Q: The target is a DUF2007 domain-containing protein from Pleurocapsales.

Target sequence: MSWIVVRTTQARWEAELMQQILAAYDIPSRVVDIGTGVYCGQGSQAALQVRSQDQWTALLLLSSPEDEN

Starting nanobody: QVQLQESGGGLVQAGGSLRLSCTASGRGANSYDIGWFRQAPGKEREFVATVSSDGRSTDYADSVKGRFTISRDNAKNTVYLQMNSLKPEDTAVYYCAALYSDYYYGGNKTLYWGQGTQVTVSS

A: All structures and binding outcomes here are predictions, with no measurements behind them.

Q: Numbering each chain sequentially, what does the binder mutation N108S do?

A: N108, in CDR3, rests against target R7 and hydrogen-bonds to the backbone of target T8. Predicted affinity is essentially unchanged, so the starting design stays. Serine keeps both contacts, suggesting that a small, neutral polar side chain is enough.

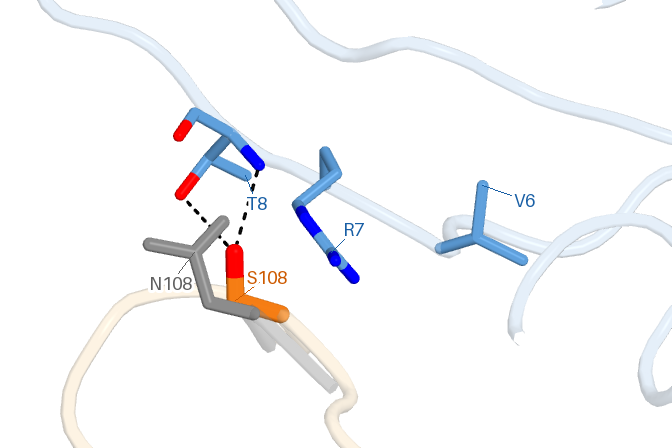
Binder N108S beside target V6, R7 and T8, with the old side chain gray, the new one orange and target residues blue. Only one of the repeated predictions is pictured each time, with dashes for its possible hydrogen bonds; the text counts only contacts that most of the models share.

Q: What about D33W/I34H, in CDR1?

A: D33 lies against target W56, which I34 only grazes. Computed binding goes down sharply, and the mutant cannot be placed reliably. Tryptophan may crowd the site, or histidine may disturb the nanobody's core.

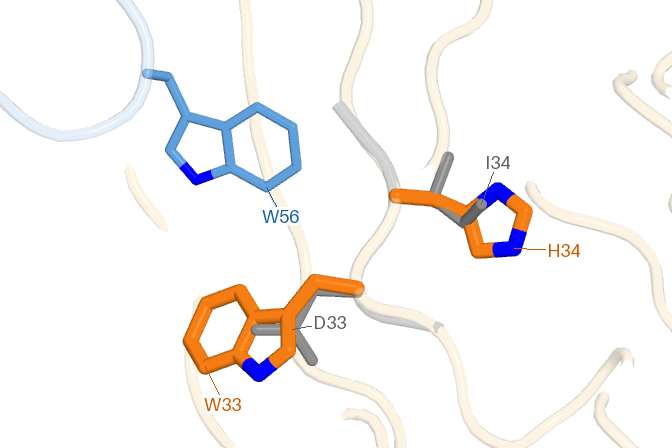
Binder D33W/I34H overlaid on the earlier pose, near target W56.

Q: How does G106L fare?

A: This CDR3 glycine brushes target V5. Computed binding holds steady, and the mutation is not kept. Leucine only skims target V5 and T8, probably burying too little surface to matter.

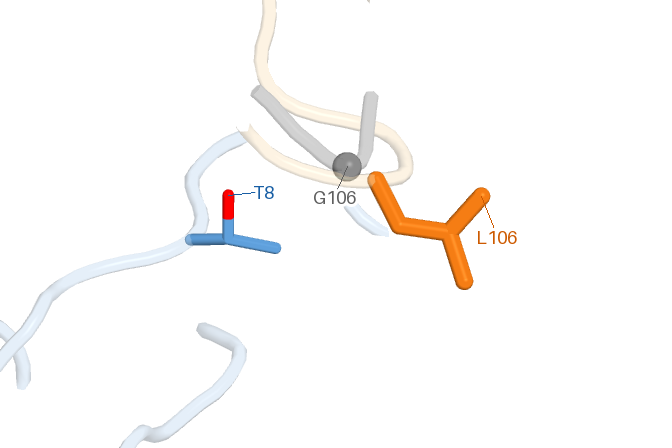
Binder G106L beside target T8.

Q: And I34L/L111N?

A: I34 has marginal contact with target W56, while L111 in CDR3 nestles against target W56 and L59. There is a large decrease in predicted affinity, with no dependable model of the complex. A polar amide probably suits that hydrophobic patch poorly, though I34L may contribute.

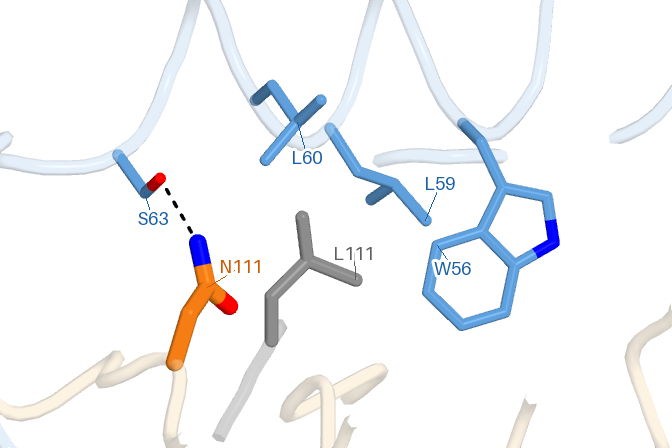
Binder L111N with target W56, L59, L60 and S63.

Q: What happens with N108F?

A: The asparagine contacts target R7 and bonds to the target backbone at T8. With phenylalanine, computed binding goes down and the binder's placement is uncertain. The ring cannot make that side-chain hydrogen bond and may be too bulky.

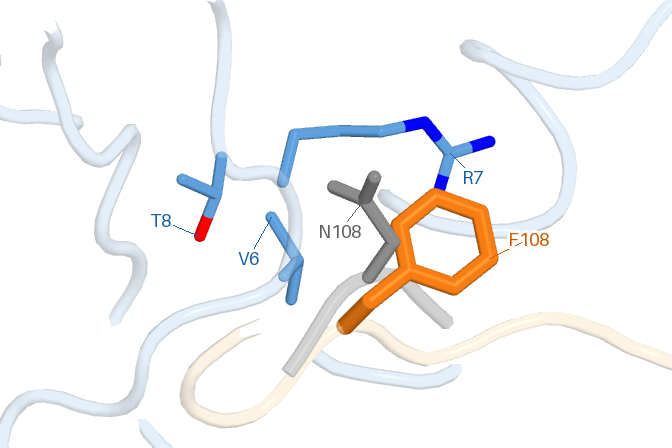
Binder N108F beside target V6, R7 and T8.

Q: What does T50V/L99S do?

A: T50 in CDR2 and L99 in CDR3 both press against target W56, and T50 also hydrogen-bonds to it. Predicted affinity decreases, and no clear binding arrangement emerges. Serine may leave the target's indole ring less covered, but the two mutations cannot be judged separately.

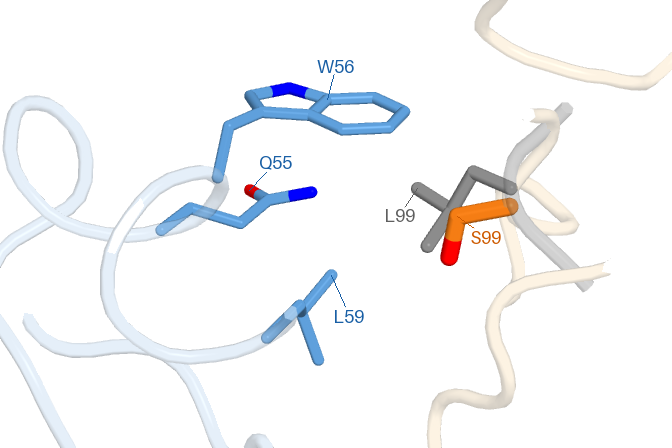
Binder L99S with target Q55, W56 and L59.

Q: How about A97F?

A: A97, at the base of CDR3, lightly touches target W56. Computed binding goes down. The new contacts are unresolved, but a phenyl ring plausibly takes up room that the target's tryptophan needs.

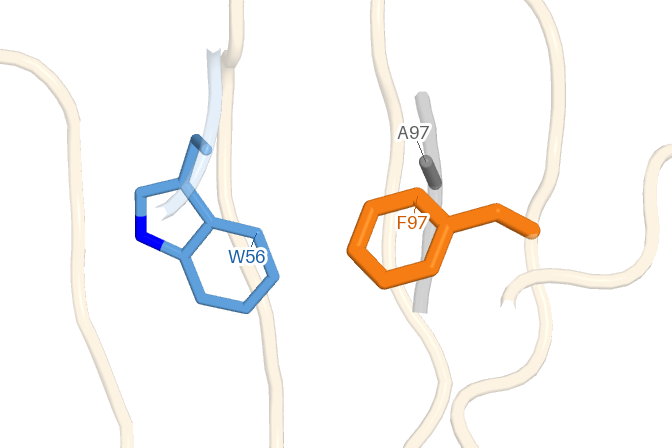
Binder A97F beside target W56.

Q: And D33E?

A: The aspartate sits against target W56. Predicted affinity decreases for this mutant, which has no trustworthy bound model. Since the charge is the same, glutamate's extra length is the likely problem.

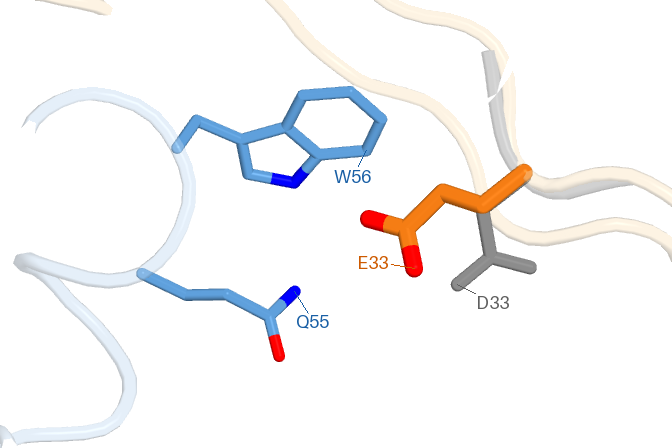
Binder D33E overlaid on the earlier pose, near target Q55 and W56.

Q: What comes of G35E/Y105N?

A: G35 in CDR1 grazes target W56, and Y105 in CDR3 grazes target T8. Computed binding goes down steeply, leaving the complex ill defined. Glutamate may force bulk and charge into a tight space, although losing the tyrosine could also matter.

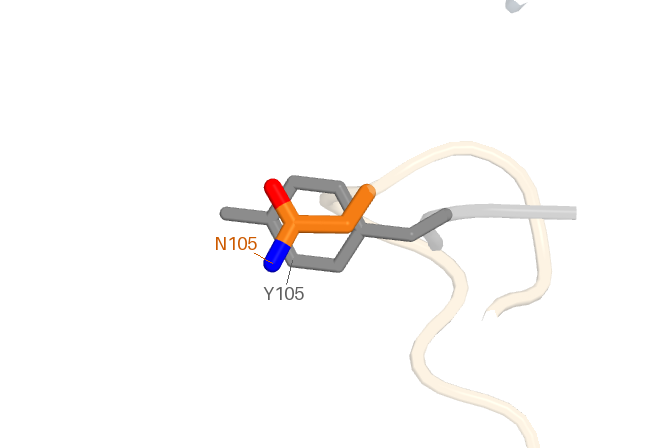
Binder Y105N, with no target residue close enough to draw.

Q: What does Y112L do?

A: Y112, in CDR3, has no consistent contact with the target. Predicted affinity increases, making this the best design so far, and Y112L is carried forward. Leucine makes no consistent contact either, so the contacts do not explain the gain. An effect on the loop's shape is possible.

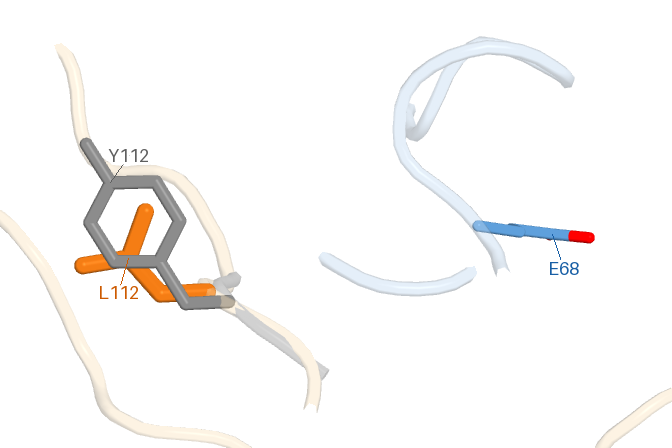
Binder Y112L with target E68.

Q: On that background, what about N108D?

A: N108 leans on target R7 and bonds to the backbone of target T8. Computed binding goes down relative to the best design so far. Aspartate keeps both contacts and adds a hydrogen bond to target T8, so contacts alone do not account for this. Partly burying a charge may cost more than the bond returns.

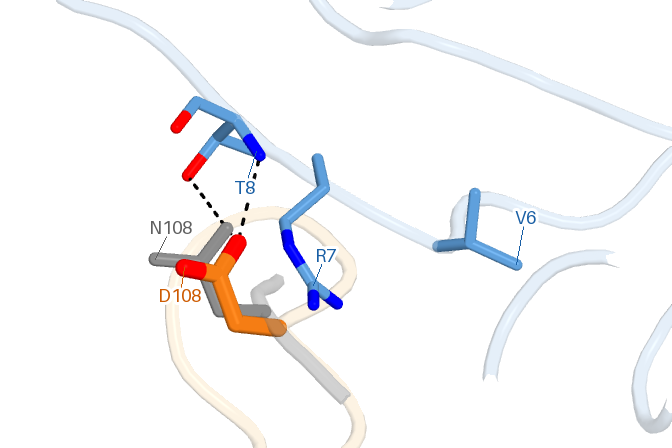
Binder N108D beside target V6, R7 and T8.

Q: How does T50M/K109Q fare?

A: T50 touches and hydrogen-bonds to target W56. K109, in CDR3, makes backbone hydrogen bonds with target V6 and R7, bonds to target Q55 and contacts target L59. Computed binding goes up, and both mutations join Y112L in the best design so far.

M50 gives up the hydrogen bond but still lies against target W56. Q109 keeps the lysine's contacts and also fits against target V6. Methionine may cover the indole better, or glutamine may avoid a charge near target R7, but neither mutation can be credited alone.

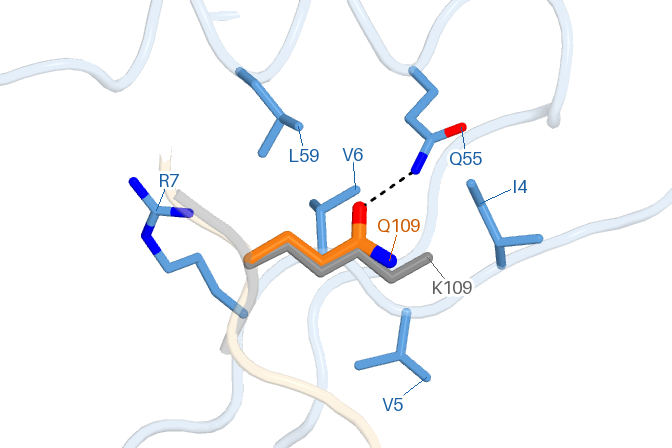
Binder K109Q with target V6, R7, Q55, L59 and neighboring residues.

Q: What about G35H/G106E?

A: G35 just reaches target W56, as G106 does target V5. Predicted affinity decreases greatly, with no reliable placement for the mutant. Since binder position 106 accepts leucine, crowding at 35 seems likelier, though the new charge may also hurt.

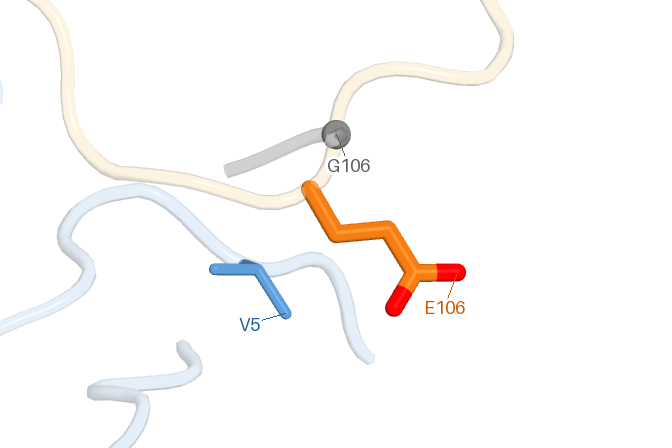
Binder G106E overlaid on the earlier pose, near target V5.

Q: And G35K/G106K?

A: These are the same glycines, lightly touching target W56 and V5. Computed binding goes far down, and the bound arrangement is uncertain. Lysine may not fit at binder position 35, but the paired mutation prevents a firm conclusion.

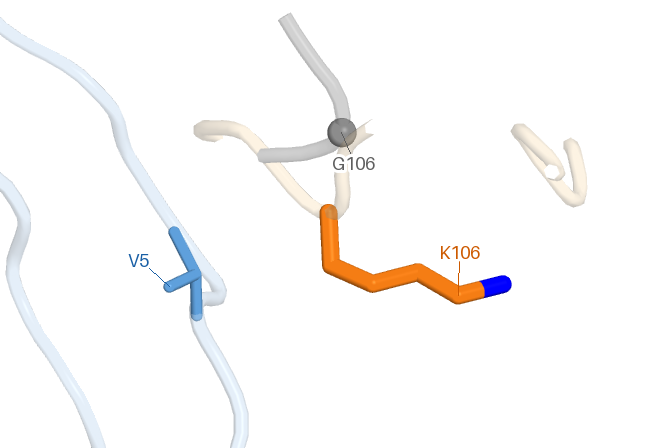
Binder G106K overlaid on the earlier pose, near target V5.

Q: What happens with Q109N?

A: Q109 pairs backbone to backbone with target V6, bonds to target R7 and Q55, and rests against target V6 and L59. The result is a large decrease in predicted affinity.

Asparagine keeps the contacts with target R7 and L59, but loses target V6 and Q55 and bonds to the target backbone at V5 instead. Binder N108 also stops resting against target R7. The shorter side chain probably shifts the loop out of line with the target's strand.

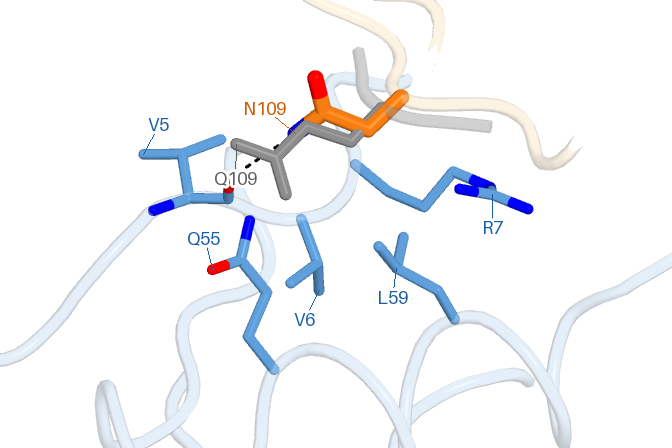
Binder Q109N with target V5, V6, R7, Q55 and L59.

Q: How about A97W/Q109W?

A: A97 skims target W56, while Q109 links the target's strand at V6 and R7 to its helix at Q55 and L59. Computed binding goes down heavily, and no credible complex emerges. Either tryptophan could be too large, consistent with A97F.

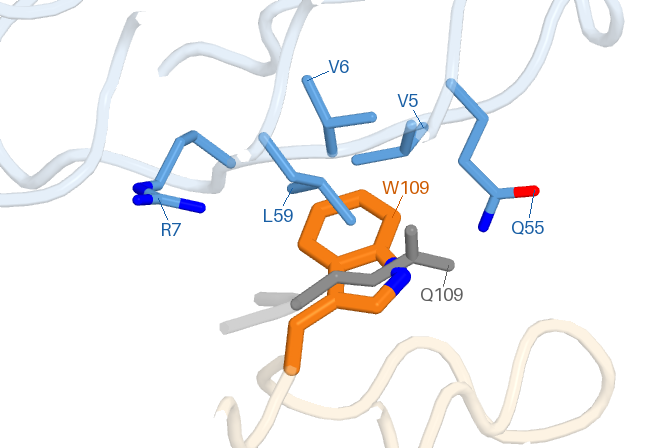
Binder Q109W overlaid on the earlier pose, near target V5, V6, R7, Q55 and L59.

Q: What does G35P/Q109E do?

A: G35 brushes target W56, and Q109 hydrogen-bonds to target V6, R7 and Q55. Predicted affinity decreases sharply, and the new contacts cannot be read reliably. Proline may distort the binder's strand, or glutamate may bury an unpaired charge.

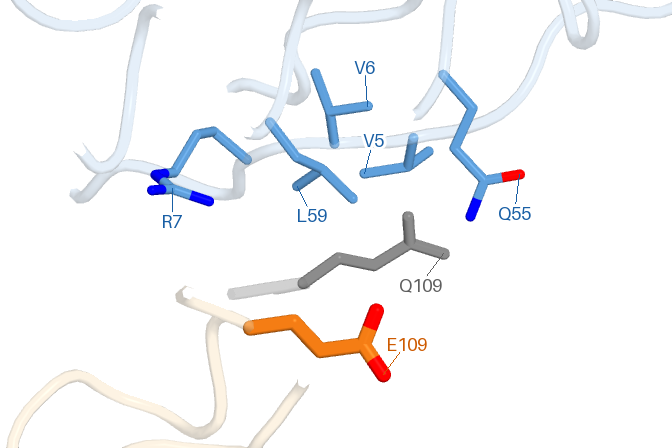
Binder Q109E with target V5, V6, R7, Q55 and L59.

Q: And D54S?

A: D54, in CDR2, makes no lasting contact with the target. Computed binding stays about level, so the mutation is not kept. Serine makes none either, probably because this position lies outside the interface.

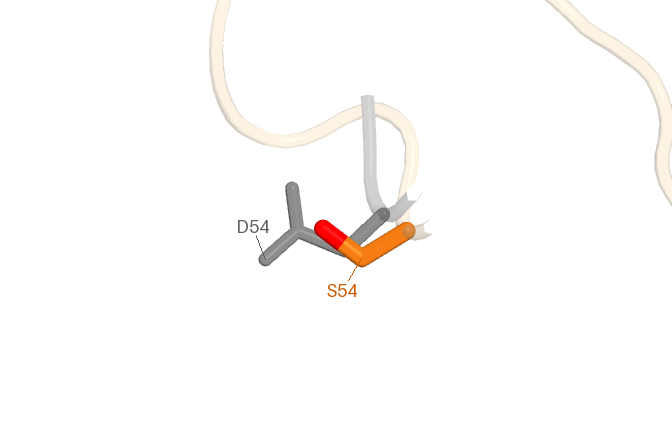
Binder D54S, with no target residue close enough to draw.

Q: Which design comes out best overall?

A: It is T50M/K109Q/Y112L. Its predicted affinity increases greatly over the start, and its modelled interface is moderately confident.

Final sequence: QVQLQESGGGLVQAGGSLRLSCTASGRGANSYDIGWFRQAPGKEREFVAMVSSDGRSTDYADSVKGRFTISRDNAKNTVYLQMNSLKPEDTAVYYCAALYSDYYYGGNQTLLWGQGTQVTVSS

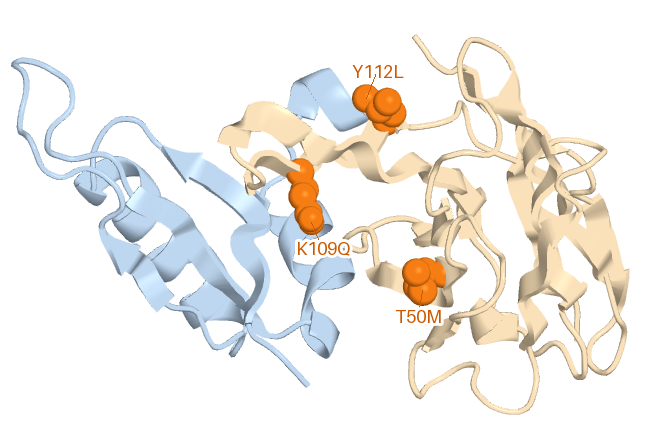
The final complex, with the target pale blue, the binder pale orange and the side chains changed by T50M/K109Q/Y112L as orange spheres.

Q: What does this target want from a binder?

A: The predictions favor a snug, mostly hydrophobic pocket around target W56, formed by binder F37, F47, M50, L99 and L111 together with the short D33. Binder F37, R45 and W113 cover target L60, and binder E44 hydrogen-bonds to target Y25.

They also favor CDR3 lying along the target's strand from V6 to T8. Binder position 109 seems to need a long, slender side chain that reaches target Q55, with glutamine in the best design. Position 108 suits a small, neutral hydrogen-bonding residue, and 112 prefers leucine to tyrosine despite making no steady contact.

In the binder, the predictions argue against lengthening 33, enlarging 97, shortening 109, or placing phenylalanine or aspartate at 108. Replacing G35 or making 99 or 111 polar also looks unfavorable, although that evidence comes only from double mutants.